# Side-chain preferences at a nanobody interface with YhcF

The target was YhcF, a DNA-binding transcriptional regulator of the GntR family. The site lay toward the N-terminus of the sequence used, where helices and adjoining loops presented both nonpolar and acidic side chains. All structures and binding effects described here came from computational prediction rather than laboratory measurement.

Target sequence: MELTVDPSDPLPPYEQVRRRLHDLITAGALADDERLPPVRQLAGDLGLAAGTVARAYKLLEEEGLLLTRRGAGTRVRRSAGAGPRGRLLGEQTATFVARARELGFTADEIRRAVDGAL

Starting nanobody sequence: EVQLVESGGGLVQPGGSLRLSCAASGFTFSDYYMSWVRQAPGKGLEWIGRIDPDGTTIYNPSLESLVTISRDNSKNTLYLQMNSLRAEDTATYYCARHKTAWQLFIPGKFYWGQGTTVTVSS

The predicted pose of the binder on its target:
Amino acid sequence: MELTVDPSDPLPPYEQVRRRLHDLITAGALADDERLPPVRQLAGDLGLAAGTVARAYKLLEEEGLLLTRRGAGTRVRRSAGAGPRGRLLGEQTATFVARARELGFTADEIRRAVDGAL
Amino acid sequence: EVQLVESGGGLVQPGGSLRLSCAASGFTFSDYYMSWVRQAPGKGLEWIGRIDPDGTTIYNPSLESLVTISRDNSKNTLYLQMNSLRAEDTATYYCARHKTAWQLFIPGKFYWGQGTTVTVSS
């Protein structure tokens, strides 16, 4: 369950980090919307190059398990089963949030609007 | 000195219930995330759940219906209630203190106790 890299494992370090984070997220050890540390902080804590951690974060974003926003950092996005249904909702949400940001709405305003529509 | 002492383990029949305690000292208990983790014989560590400083609980989805985590900040004590126990719940149970959610998973960034052993057997 630890975030560690085994040098004797033939998998690249970034894939080992990605796998460990994936397992933690899917096991619920990292909750939805939970903030992960900045890339450089985690890399320092793990004794890894920042690029290694950055690549793992990017892969998890592509899988729909993380969301990174300027000024808000990287957060867990626990799409149910990371399957087509969860990706569909995530894509629609990302589009909506991007448009709202262009119009100048803050994160709090966006959150309230979504809560009101539910 | 930081200390975490788990207690309440023992032998219990399948279908039974058990409440574990973790007595904490040497730090400001209410400031920290607290987790329960277990290790079955010959297996790796399995995270059970945690309780945040604000009292919010988060559980491993595979265990959520069987466990309840609570804390009493006035007594510096963490609790794990387990119900409907099965033979596969036989393990050593540990409590862990960590400052942020992710630090539980970084070597050297968390503390854990010596554990208390639960055996589920008829």

Residues were numbered sequentially along each chain, without an antibody numbering scheme. Each nanobody variant was compared with the parent sequence, meaning the best design up to that point.

## CDR3, CDR2 and the target's loops

The Phe105Val variant was predicted to bind less tightly than the parent sequence. In CDR3, Phe105 had rested against target Met1, Leu24, Ala29 and Leu30 and formed a backbone-to-backbone hydrogen bond with target Leu3. Valine gave no reliable binding geometry, perhaps because it was too short to cover this nonpolar patch.

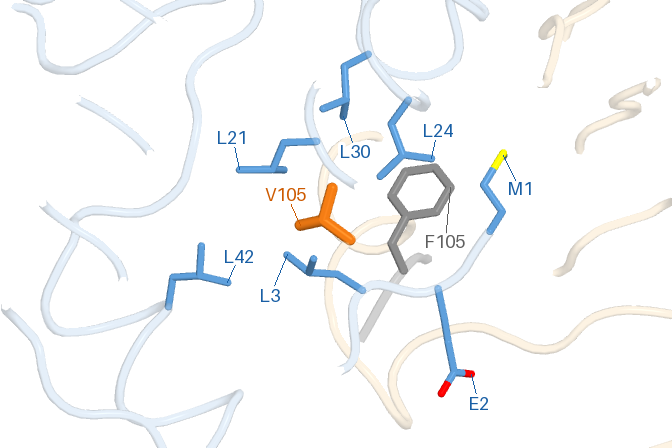
Phe105Val near target Met1, Leu3, Leu24 and Leu30, with the old side chain gray, the new one orange and target residues blue. Each close-up shows one of several predicted models, with close polar atoms joined by dashes; the discussion ignores those that don't recur across predictions.

Modelled binding strength for Leu104Thr with Phe110Ser seemed lower. The original residues had only grazed target Met1 and Glu2, respectively, yet the variant could not be placed with confidence. Such marginal contacts did not explain the loss.

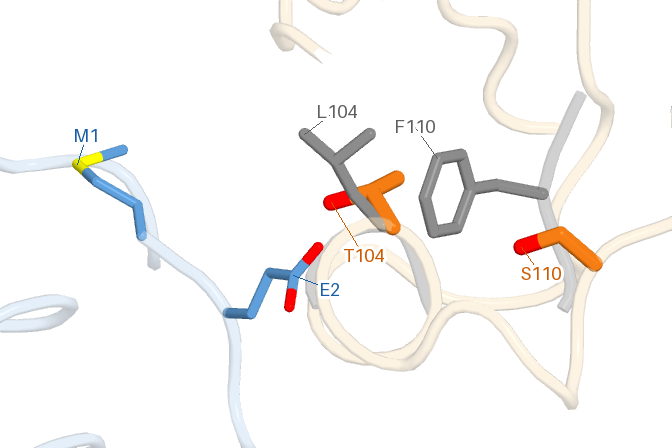
Leu104Thr and Phe110Ser beside target Met1 and Glu2.

When Arg50Ile was paired with Tyr59Met, predicted affinity worsened. In CDR2, Arg50 had formed a salt bridge with target Glu34 and a hydrogen bond to the backbone of target Ala29, whereas Tyr59 scarcely reached target Gly28. No dependable complex emerged. Isoleucine's inability to make either polar interaction was a plausible cause, although the swaps were not separated.

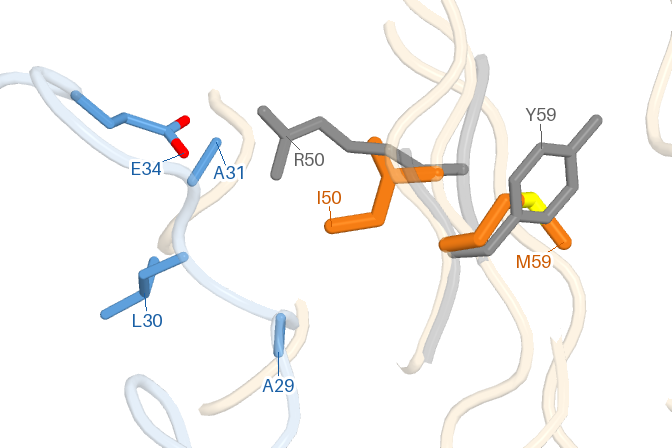
Arg50Ile and Tyr59Met, overlaid on the parent pose, near target Ala29 and Glu34.

Calculations indicated that Arg50Tyr with Phe105Glu disfavored complex formation. The pair removed the positive charge facing target Glu34 and put a carboxylate where a ring had met target Leu24 and Ala29. Either change could have been costly, and the variant's placement remained uncertain.

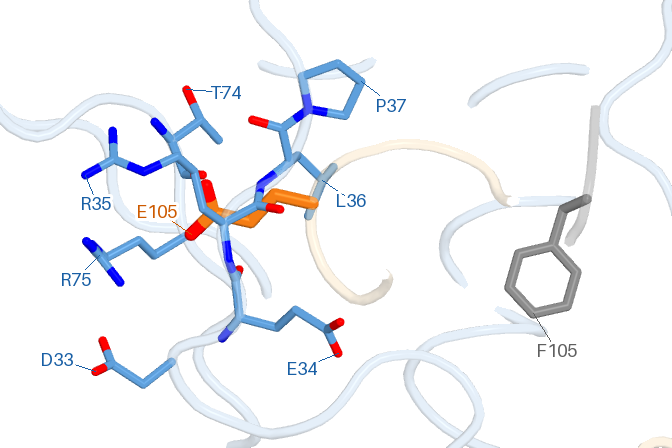
Phe105Glu, with the variant overlaid on the parent pose and target Glu34, Arg35, Leu36 and Pro37 drawn.

The variant carrying Ile58Leu and Phe105Lys bound less strongly in the model. Ile58 had lain against target Ala31, and Phe105 against the patch around target Leu24; their replacements could not be positioned reliably. Introducing a charge seemed the harsher change, but its effect was not isolated. The starting design therefore remained the parent sequence.

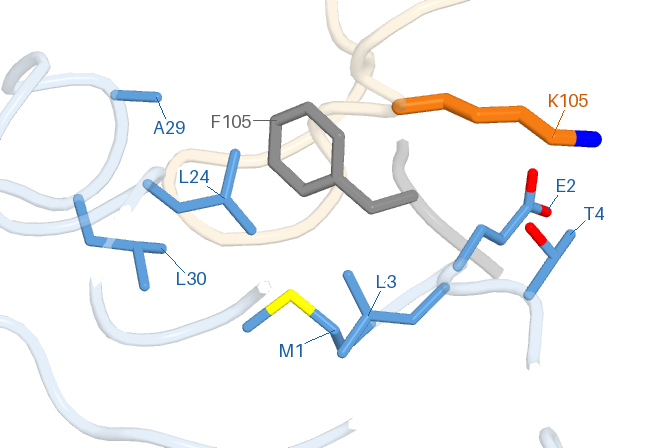
Phe105Lys near target Met1, Leu3, Leu24 and Ala29.

## Central CDR3 and the target's leucines

Taken alone, Trp102Leu was predicted to tighten binding. Tryptophan had lain against target Pro37 and Gln41, whereas leucine reached target Leu3, Leu21, Leu30 and Leu42 while retaining Pro37. The smaller, branched side chain apparently entered a hydrophobic recess that the indole could not. Binder Gln103 also gained a hydrogen bond to target Asp45, although binder Val37 and Phe105 lost contact with target Met1 and Leu30, respectively. The swap was carried forward.

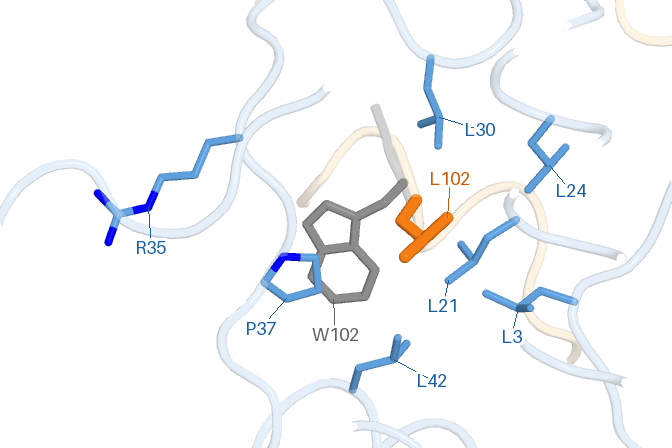
Trp102Leu among target Leu3, Leu21, Leu30, Pro37 and Leu42.

Computed binding strength for Leu102Phe appeared lower than for the new parent sequence. The ring kept leucine's partners and added target Leu36, but binder Gln103 lost its hydrogen bond and binder Ile106 parted from target Leu3 and Leu46. The extra bulk may have displaced the rest of the loop.

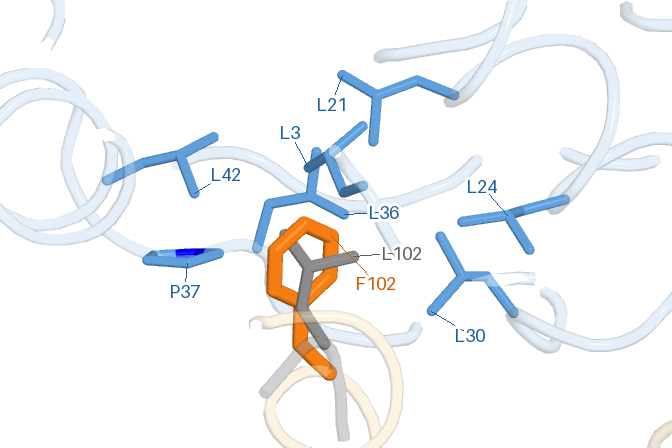
Leu102Phe among target Leu3, Leu21, Leu30, Leu36 and Leu42.

With Asp52Val and Phe105Trp together, predicted affinity improved greatly. Binder Asp52 had made no stable contact, and Val52 only brushed target Glu34, although removing a negative charge there may have eased repulsion. Trp105 kept the backbone bond to target Leu3 and the packing against Leu24 and Ala29, but not Met1. Binder Leu102 gained target Leu36, while binder Lys109 lost its salt bridge to target Asp45. Neither swap could be credited separately, and both were retained.

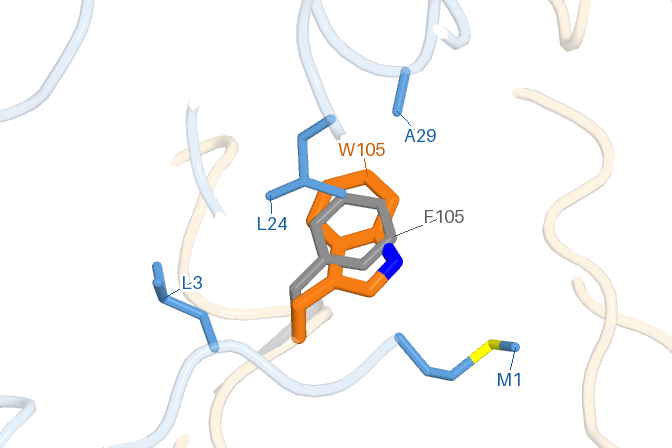
Phe105Trp beside target Met1, Leu3, Leu24 and Ala29.

Ile106Tyr was calculated to disfavor the complex. Tyrosine preserved isoleucine's contacts with target Leu3 and Leu46, reached Leu42 and hydrogen-bonded to Asp45. However, binder Gln103 and Lys109 both lost hold of that aspartate, suggesting that the new bond came at the expense of existing interactions.

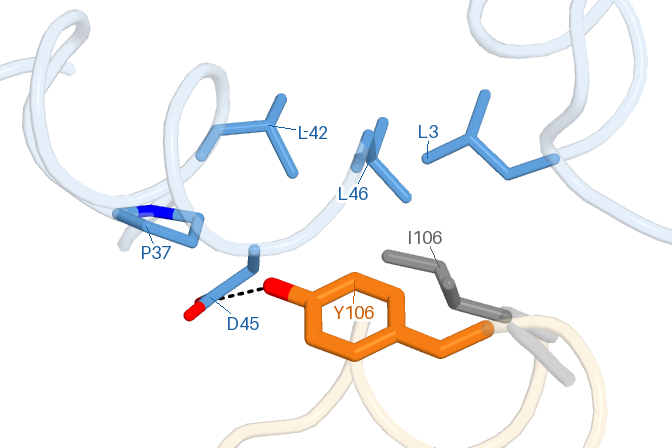
Ile106Tyr near target Leu3, Leu42, Asp45 and Leu46.

A variant combining Thr100Leu with Ile106Tyr was expected to bind less strongly than the parent sequence. Leu100 touched target Pro37 just as threonine had, and Tyr106 again engaged target Asp45 in place of its neighbors. The added leucine thus offered no evident rescue.

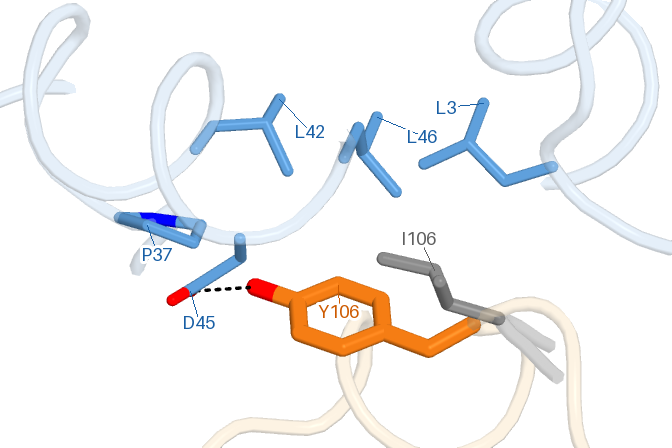
Ile106Tyr in the double variant, near target Pro37, Leu42, Asp45 and Leu46.

Taken together, Thr100Leu and Trp105Phe gave about the same predicted binding as the parent sequence, which was kept. Position 100 still touched target Pro37, and phenylalanine regained target Met1. The salt bridge from binder Lys109 returned, while binder Leu102 lost target Leu36. Unless Leu100 masked a loss, either aromatic residue served at 105, hinting that Asp52Val had contributed to the earlier gain.

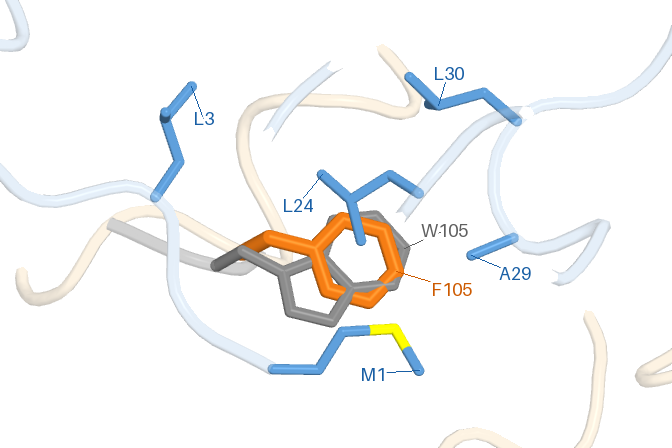
Trp105Phe beside target Met1, Leu3, Leu24 and Ala29.

Modelled binding strength for Leu102Ser seemed far lower. Leucine had nestled among target Leu3, Leu21, Leu30, Leu36, Pro37 and Leu42, whereas serine yielded no trustworthy arrangement. A small polar group presumably left this hydrophobic recess unfilled.

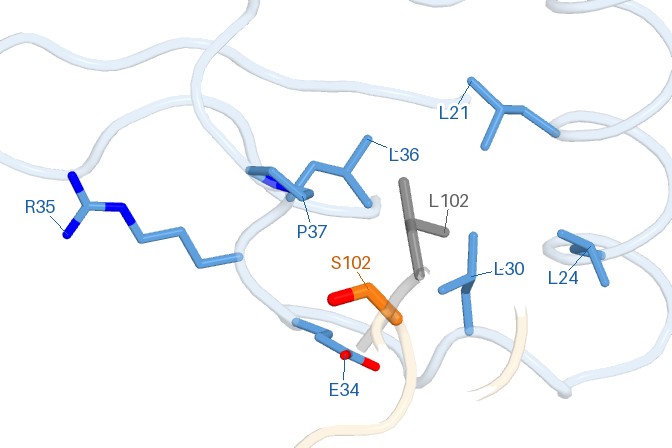
Leu102Ser near target Leu21, Leu30, Leu36 and Pro37.

On the reversion Leu102Trp, predicted affinity fell sharply. Leucine's close packing gave way to a complex too uncertain to interpret. Together with the serine and phenylalanine results, this suggested that the recess selected for size and shape as well as hydrophobicity.

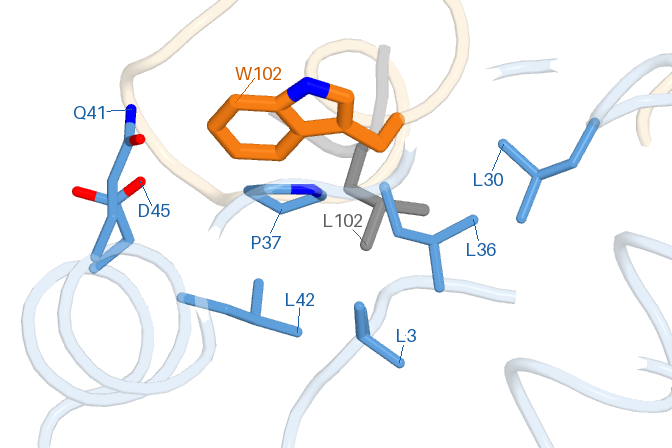
Leu102Trp near target Leu30, Pro37, Gln41 and Leu42.

## CDR1 and the flanks of CDR3

Calculations indicated that Pro107Tyr made complex formation less favorable. Proline had sat against target Thr4, whereas tyrosine only skimmed target Glu2. Binder Trp105 gained target Met1 and binder Lys109 recovered its salt bridge, but these apparently did not compensate. Proline's restricted backbone may also have helped shape the loop.

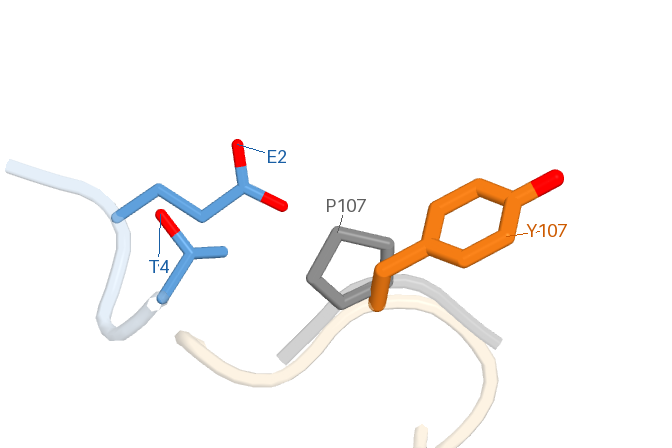
Pro107Tyr beside target Glu2 and Thr4.

The CDR1 variant Tyr33Asp bound far less strongly in the model. Tyrosine had made only glancing contact with target Glu34 and Arg35, too little to explain so large an effect, and the variant had no well-defined pose. Repulsion from target Glu34 or lost support for the binder's loops were possible causes.

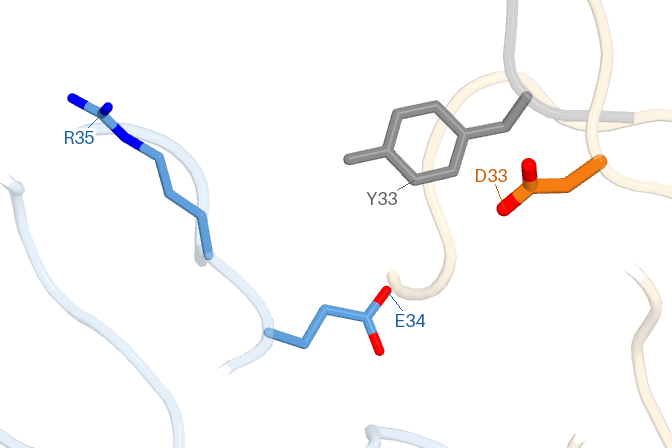
Tyr33Asp beside target Glu34 and Arg35.

On its own, Thr100Tyr was predicted to make binding much tighter. Threonine had met only target Pro37, whereas tyrosine extended across Pro37, Gln41, Leu42 and Asp45 and hydrogen-bonded to the aspartate. Its ring and hydroxyl appeared well matched to this partly polar surface, even though binder Leu102 gave up target Pro37 and Leu42. This variant became the parent sequence.

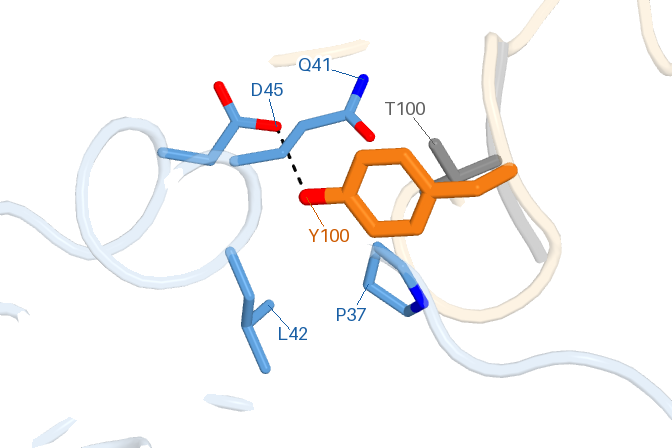
Thr100Tyr near target Pro37, Gln41, Leu42 and Asp45.

Computed binding strength for Ile58Asn with Tyr100Gly appeared far lower. Asn58 kept target Ala31 but lost Glu34, and Gly100 made no persistent contact. Gains elsewhere, including the return of binder Leu102 to target Pro37, were insufficient. Loss of the tyrosine probably dominated, although the pairing left this unproven.

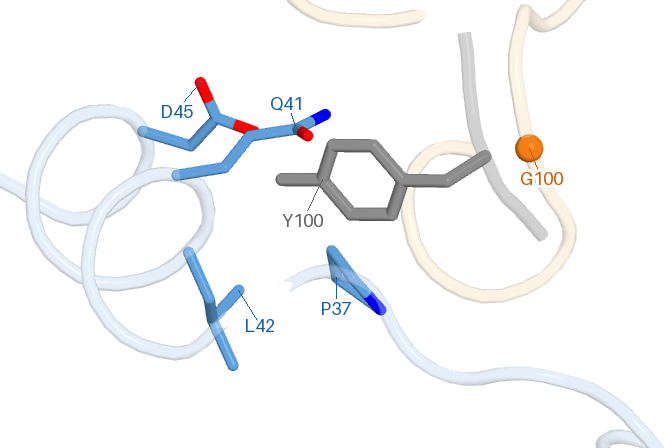
Tyr100Gly near target Pro37, Gln41, Leu42 and Asp45.

## The interface as a whole

The best design carried Asp52Val, Thr100Tyr, Trp102Leu and Phe105Trp. It was predicted to bind far better than the starting nanobody, and its interface was modelled with confidence.

Final sequence: EVQLVESGGGLVQPGGSLRLSCAASGFTFSDYYMSWVRQAPGKGLEWIGRIVPDGTTIYNPSLESLVTISRDNSKNTLYLQMNSLRAEDTATYYCARHKYALQLWIPGKFYWGQGTTVTVSS

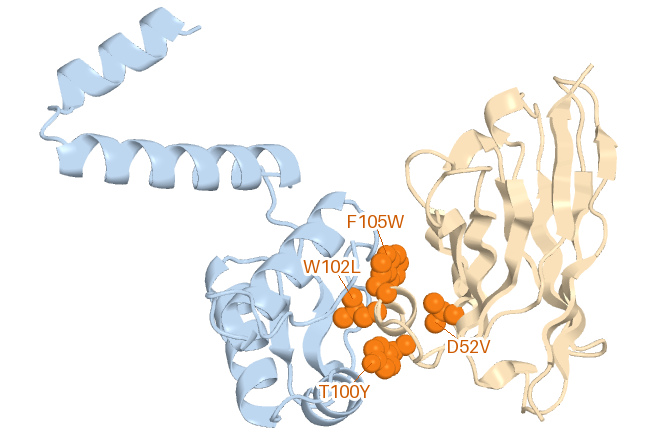
The final complex, with the target pale blue, the binder pale orange and side chains differing from the start as orange spheres.

The predictions favored an interface carried mainly by CDR3: tyrosine at 100 to span the target surface from Pro37 to Asp45, leucine at 102 to fit among the target's leucines, and an aromatic residue at 105 over target Leu24 and Ala29, with its backbone bonded to Leu3. Binder Ile106 and Pro107 supplied flanking packing, while binder Gln103 and Arg50 engaged target Asp45 and Glu34, respectively. Binder Tyr33 was worth keeping, and an uncharged residue at 52 may have helped.

The predictions argued against serine or large rings at 102, tyrosine at 106 or 107, aspartate at 33 and valine at 105. Charges at 105, glycine at 100 and loss of Arg50 were also suspect, though examined only in paired swaps. Overall, they favored side chains that fitted their own patch of the target, since added bulk and new contacts did not by themselves ensure better modelled binding.